The target was a MarR family transcriptional regulator from Actinomycetes, or possibly one domain of it: MAEPPAAEQPNWLDPHQLHDWKALAGVLVALPSALESQLRRDSGLSLFSYLVMAGLSEVPDRSMPMSELVAFTQGSASRLSHTVTQLERQGWVTRAPSPDNGRVTLATLTDEGLAKLAEAAPAHVAEVRKLVVDVLGRDELSAVGAACRTLLDALLGVGGCPGQTHPDPA

The starting design was an 81-residue minibinder: PSIAQILKEIVIITLKKQIEIYKEEGDDMYARIAEMLLKQVLEFDDDDDDDDTIDYLKDILKNAIILFLFYLFFKLNKKQQ

Structure prediction before any mutation:
Amino acid sequence: MAEPPAAEQPNWLDPHQLHDWKALAGVLVALPSALESQLRRDSGLSLFSYLVMAGLSEVPDRSMPMSELVAFTQGSASRLSHTVTQLERQGWVTRAPSPDNGRVTLATLTDEGLAKLAEAAPAHVAEVRKLVVDVLGRDELSAVGAACRTLLDALLGVGGCPGQTHPDPA
Amino acid sequence: PSIAQILKEIVIITLKKQIEIYKEEGDDMYARIAEMLLKQVLEFDDDDDDDDTIDYLKDILKNAIILFLFYLFFKLNKKQQ
Repeated sequence: MAEPPAAEQPNWLDPHQLHDWKALAGVLVALPSALESQLRRDSGLSLFSYLVMAGLSEVPDRSMPMSELVAFTQGSASRLSHTVTQLERQGWVTRAPSPDNGRVTLATLTDEGLAKLAEAAPAHVAEVRKLVVDVLGRDELSAVGAACRTLLDALLGVGGCPGQTHPDPA
Repeated sequence: PSIAQILKEIVIITLKKQIEIYKEEGDDMYARIAEMLLKQVLEFDDDDDDDDTIDYLKDILKNAIILFLFYLFFKLNKKQQ
């Protein structure tokens, strides 16, 4: 035995691991908060509102089931429902039952919502550049992207089958 | 006072206490993050108890608590070195 189990010590982070994890944890709190502040200041939008509209703009018919939108935005269902209600009041999103399955509620980005997103996006992209993309060297950004994809694969399990209820394996 | 005003005051008090702790312990990184969160709360124009206002203030409080839990984790881990 290399050594006996001495009271089942945790596998503590070494000083380099701790240093790097602390920085990552700090960014995970600070970066979304900074983006929220920018969107509210420049566009009157919360970060969730922006992400909901951006996500809808990228899909066919600008329409997505509410359950799918929860997964996409990584928010709680409660927060998403509240955000969509606010976007409806502004005329930027609508909700309606799916014509294919009335138990499914679709959220749809309106023309006015698309226009609001188009107005907001340039300042938001500039902020993403200012805070992340232009701060890092090209190799650093690529390494961060690769690391983040590795972490997301582990957290979300996206490398496996989507369970036993897959609609036709083909 | 409205629910939003009470929540805002709780968030401000919490962040000010956390900033004092981070500064006393020499944690400049986390002190600066908490100061950024405090600035966001102080600049937020809260005029009523609508759900968006309360959700935003709750989100800031959650971020402050998460940051402090990370800080405590790092303190515990560093103590073992």

The site ran from a loop holding the target's Trp12 and Leu13 along a helical surface lined by Leu18, Trp21, Lys22, Gly26, Val29 and Ala30, ending in more polar ground around Ser33, Ser37, Arg40 and His82. The binder covered it mainly with its second and third helices. All the structures and binding effects here came from computation, not measurement.

## Mutant 1: F74I

The binder's Phe74, in helix 3, lay against the target's Leu18, Trp21, Lys22 and Ala25. Here's what F74I did in the prediction: it raised affinity.

Ile74 touched only Leu18 and Lys22, but the binder's Met29 now reached Lys22 and its Lys78 reached Leu18. The smaller, still hydrophobic side chain probably let its neighbors settle closer. This became the best design so far.

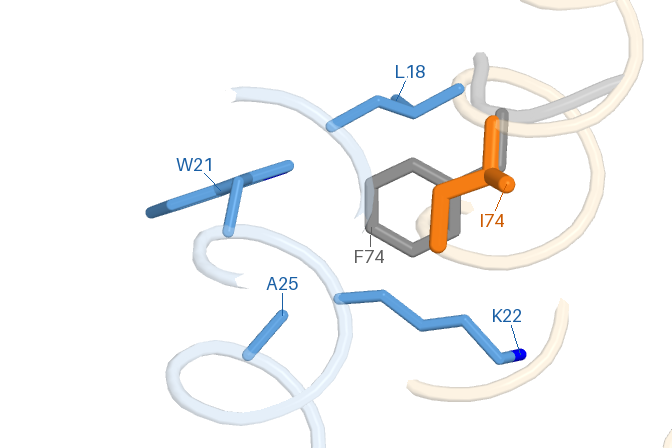
F74I, with the old side chain in gray, the new one in orange, and the target's Leu18, Trp21, Lys22 and Ala25 in blue. Only one of the repeated predictions is pictured each time, with dashes for its possible hydrogen bonds; some don't hold up in repeat predictions, and the text doesn't count them.

## Mutant 2: L67D and N77S

In helix 3, Leu67 rested on the target's Val29, while Asn77 nestled against Trp12, Leu13 and Leu18 and hydrogen-bonded to the Leu13 backbone. With L67D and N77S, the binder was predicted to bind far less avidly.

The mutant could not be placed reliably on the target. A charge beside a valine is usually costly, and serine may be too short to replace asparagine, but either substitution could have been responsible. Both were dropped.

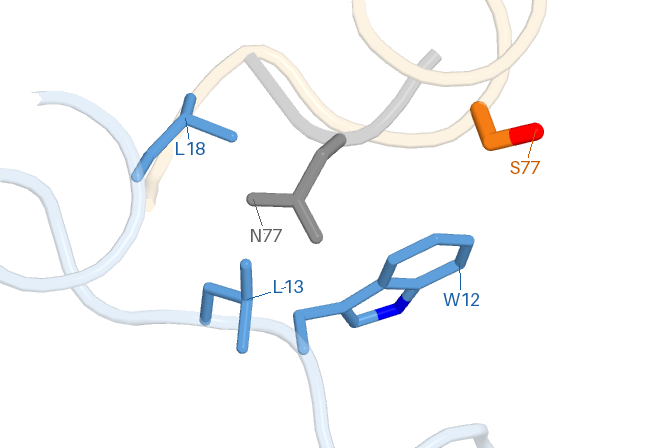
N77S, laid onto the earlier design's pose, with the target's Trp12, Leu13 and Leu18.

## Mutant 3: N77E

This substitution changed only Asn77, the binder residue tucked against the target's Trp12, Leu13 and Leu18. Against the best design so far, N77E lost on predicted binding.

Glu77 kept those contacts and the backbone hydrogen bond, but the binder's Phe73 came away from Leu13 and Trp21. A longer, charged side chain may have fitted this hydrophobic corner poorly and disturbed its neighbor. Asn77 stayed.

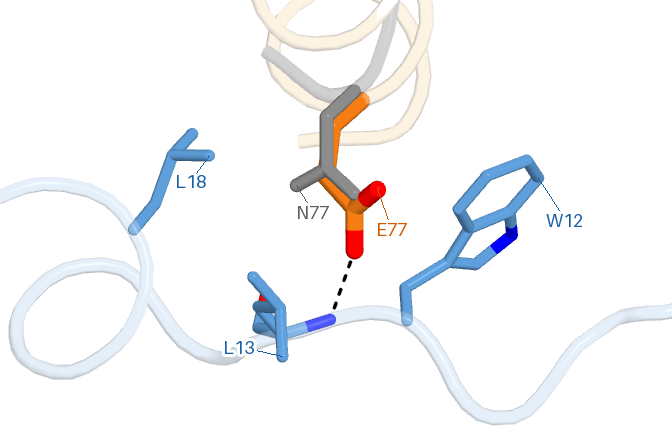
N77E beside the target's Trp12, Leu13 and Leu18.

## Mutant 4: D51E

The binder's Asp51, in helix 3, by now only grazed the target's Gln86 and Arg89. After D51E, computed affinity held about steady.

The longer glutamate reached His82, but a contact at this polar edge seemed to be worth little. The substitution was not kept.

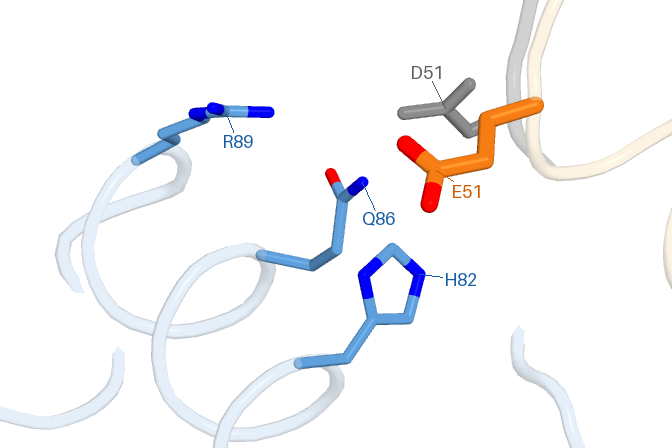
D51E near the target's His82, Gln86 and Arg89.

## Mutant 5: N77F

N77F put an aromatic ring where the binder's Asn77 had hydrogen-bonded to the target's Leu13 backbone. The substitution hurt modelled binding.

Phe77 still touched Trp12, Leu13 and Leu18, but the hydrogen bond was gone. The binder's Phe73 again left Leu13 and Trp21, and Gln81 left Pro15, although Asn63 picked up Val29. Since glutamate had also displaced Phe73, a larger side chain here probably crowded the local packing, whatever its polarity. Asn77 was retained.

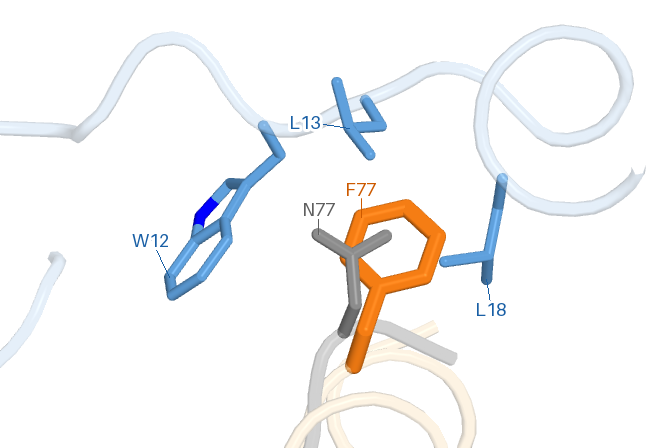
N77F with the target's Trp12, Leu13 and Leu18.

## Mutant 6: Y30D and Q81W

Tyr30, in helix 2, covered the target's Lys22 and Gly26 and hydrogen-bonded to the Lys22 backbone. Gln81, the binder's last residue, touched Pro15 and bonded to the Leu13 backbone. With Y30D and Q81W, the predicted hold on the target loosened greatly.

Asp30 formed a salt bridge with Lys22 but gave up the tyrosine's contacts. Trp81 kept its hydrogen bond and spread over Leu13, Asp14 and Pro15. Glycine leaves a hollow that a ring can fill, so uncovering Gly26 was a plausible cause, though neither substitution was tested alone. Neither was kept.

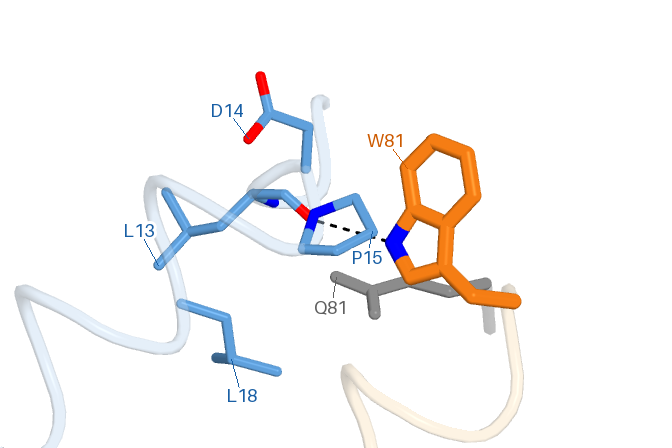
Q81W beside the target's Leu13, Asp14, Pro15 and Leu18.

## Mutant 7: D27E and Q40I

The binder's Asp27, in a loop, formed a salt bridge with the target's Lys22. Gln40, in helix 2, hydrogen-bonded to Ser33 and leaned on both Ser33 and Ser37. Together, D27E and Q40I raised predicted affinity.

Glu27 preserved the salt bridge. Ile40 touched only Ser37, and the binder's Asn63 took over hydrogen bonding to Ser33. Glutamate's extra reach or isoleucine's compact, nonpolar shape might have helped, but their effects could not be separated. Both joined F74I in the best design so far.

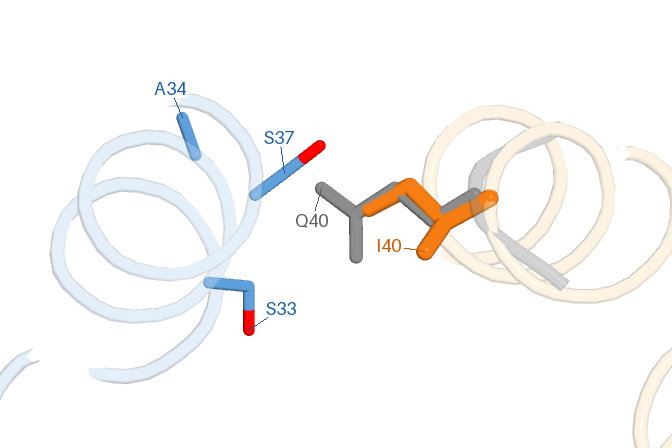
Q40I with the target's Ser33, Ala34 and Ser37.

## Mutant 8: N63K

Asn63, in helix 3, now made a hydrogen bond to the target's Ser33. With N63K, the binder was expected to bind much as before.

Lys63 lay against Pro32 and Ser33 without that bond. Either the packing compensated or the bond had contributed little. Asn63 stayed.

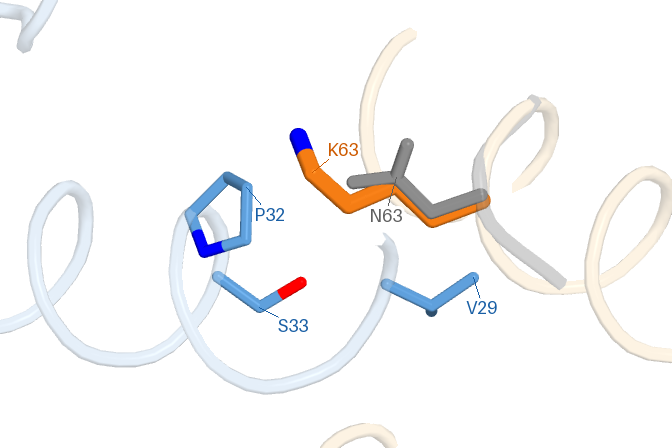
N63K near the target's Val29, Pro32 and Ser33.

## Mutant 9: L69K

The binder's Leu69 sat in helix 3 with no lasting contact to the target. Against the best design so far, L69K roughly tied on predicted binding.

Lys69 found no steady partner either, which probably explained why such a sharp change in chemistry mattered so little. It was not carried forward.

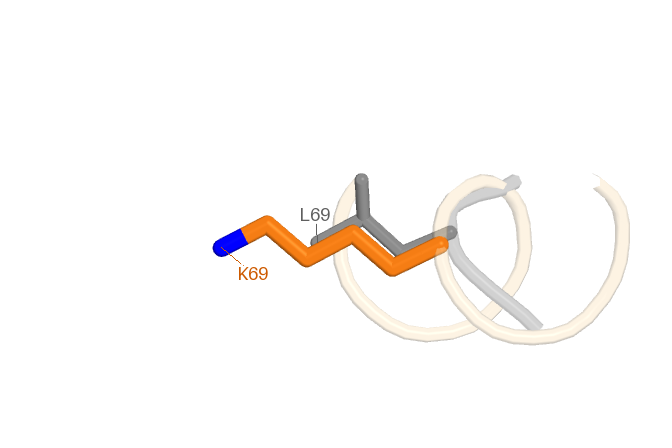
L69K, with no target residue close enough to be drawn.

## Mutant 10: D51E and N63K

These substitutions returned as a pair, with the binder's Asp51 now lacking any steady contact and Asn63 bonded to the target's Ser33. With D51E and N63K combined, computed affinity stayed about level.

Glu51 formed a salt bridge with Arg89, and Lys63 again met Pro32 and Ser33. An ion pair at the rim competes with water, which may be why it brought no clear benefit. Neither substitution was adopted.

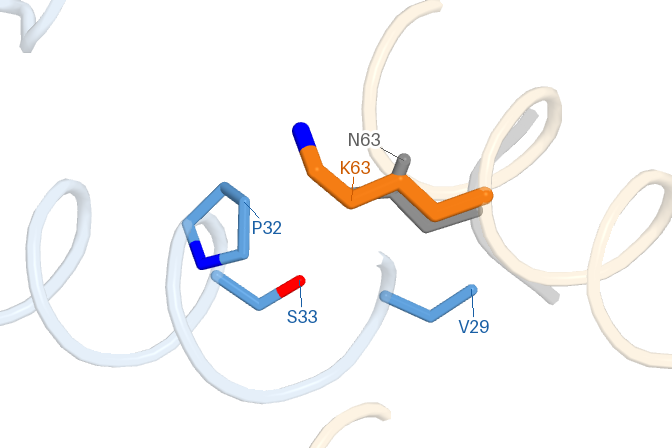
N63K, here in the double mutant, with the target's Val29, Pro32 and Ser33.

## Mutant 11: I74L and N77V

The binder's Ile74 touched the target's Leu18 and Lys22, a helical turn from Asn77 and its contacts with Trp12, Leu13 and Leu18. Making I74L and N77V together hurt predicted binding.

Leu74 kept the same partners, while Val77 lost both the packing and the hydrogen bond to Leu13. The binder's Tyr30 also slipped off Gly26. The earlier results made position 77 a reasonable suspect, but I74L could have contributed. Both were discarded.

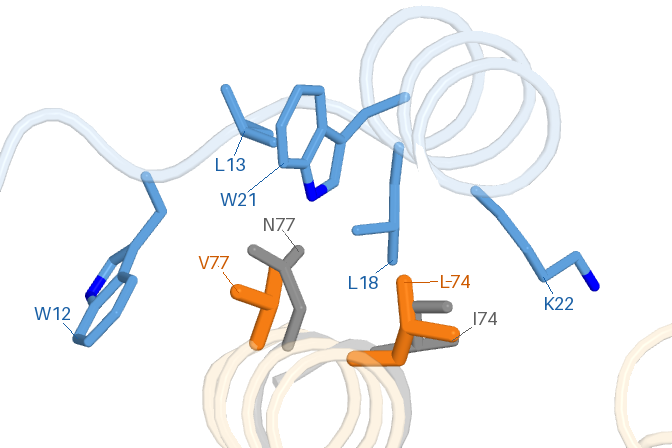
N77V and I74L with the target's Trp12, Leu13, Leu18, Trp21 and Lys22.

## Mutant 12: I40L and F73Y

The binder's Ile40 rested on the target's Ser37, and Phe73 on Leu13 and Trp21. With I40L and F73Y, the modelled hold loosened sharply.

Leu40 touched both Ser33 and Ser37, and Tyr73 kept the phenylalanine's partners, so the contacts did not explain the drop. An added hydroxyl in hydrophobic surroundings was one possibility, and leucine's different shape another. Neither was kept.

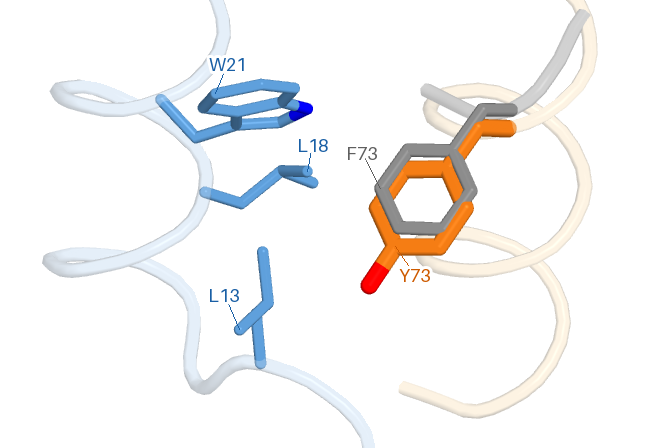
F73Y beside the target's Leu13, Leu18 and Trp21.

## Mutant 13: I33K and F70Y

At the center of the interface, the binder's Ile33 covered the target's Gly26 and Ala30, and Phe70 lay on Trp21, Ala25 and Val29. I33K and F70Y together lowered predicted affinity steeply.

No dependable bound structure emerged. Both substitutions brought polar groups to a nonpolar surface, where they probably lacked partners, though their separate costs were unknown. Both were dropped.

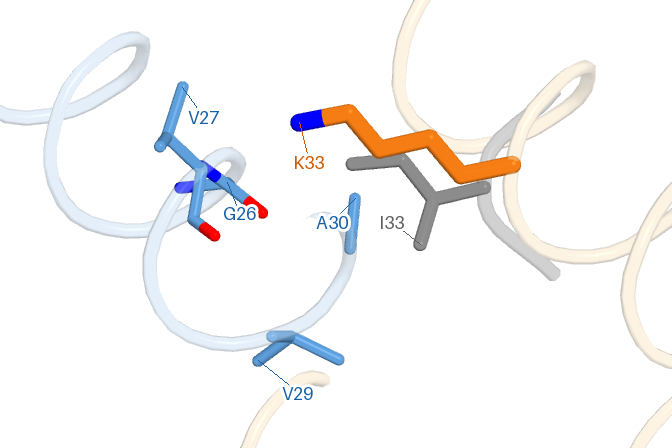
I33K, laid onto the earlier design's pose, with the target's Gly26, Val27, Val29 and Ala30.

## Mutant 14: D52N

Asp52, in helix 3, formed a salt bridge with the target's Arg40. With D52N, the binder was predicted to bind about as avidly as before.

The neutral Asn52 merely brushed Arg40 and Gln86, suggesting that this peripheral salt bridge was dispensable. Asp52 remained.

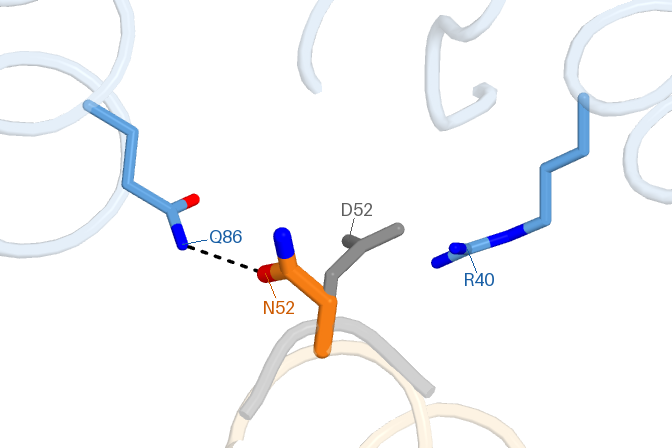
D52N near the target's Arg40 and Gln86.

## Mutant 15: D52Y and Q81R

The binder's Asp52 paired with the target's Arg40, while at the opposite end Gln81 touched Pro15 and bonded to the Leu13 backbone. Against the best design so far, D52Y with Q81R lost on computed binding.

Tyr52 lay against Arg40, Leu45 and Ser46, and Arg81 traded both of glutamine's contacts for one with Asp14. Because D52N had been tolerated, losing the salt bridge was an unlikely explanation. Tyrosine's bulk or the weakened grip on the target's loop seemed more plausible. Neither substitution was kept.

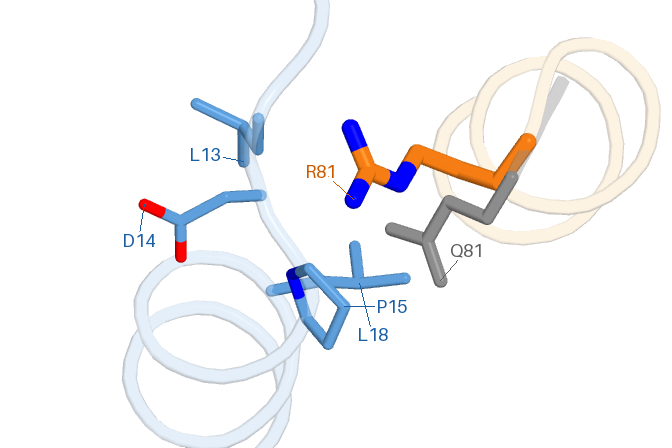
Q81R beside the target's Leu13, Asp14, Pro15 and Leu18.

## What the predictions favored

The best design overall was mutant 7, carrying D27E, Q40I and F74I, with a confidently modelled interface and predicted binding far better than at the start: PSIAQILKEIVIITLKKQIEIYKEEGEDMYARIAEMLLKIVLEFDDDDDDDDTIDYLKDILKNAIILFLFYLFIKLNKKQQ

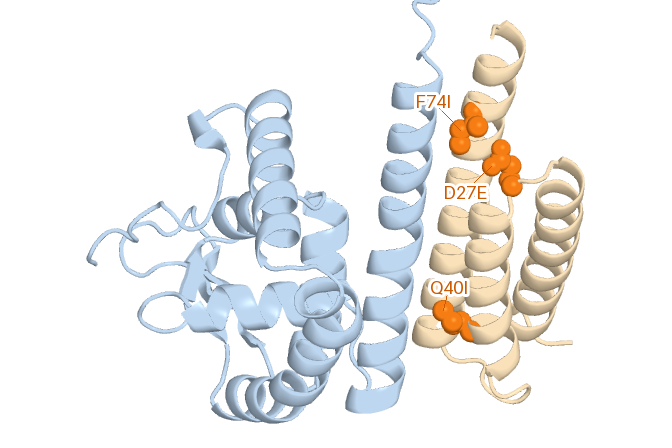
The final complex, with the target in pale blue, the binder in pale orange, and the side chains changed by D27E, Q40I and F74I as orange spheres.

The predictions favored a hydrophobic center, with the binder's Tyr30, Ile33, Leu67, Phe70 and Phe73 covering the target from Leu13 and Trp21 to Ala30. Every mutant that put a charge or an extra hydroxyl at these positions fared far worse, although each carried a second substitution. Against the target's Leu18 and Lys22, position 74 did better with isoleucine than with bulkier phenylalanine.

At the target's loop, the predictions favored compact, polar Asn77 over glutamate or phenylalanine, and no mutant replacing Gln81 matched the design it came from. Glu27 facing the target's Lys22 and Ile40 facing its Ser37 were favored as a pair. Binder positions 51, 52, 63 and 69 tolerated some change without a clear gain. Overall, the predictions favored preserving the close nonpolar fit and the hydrogen bonds to the target's Leu13 backbone, while avoiding polar additions in the center and extra bulk at position 77.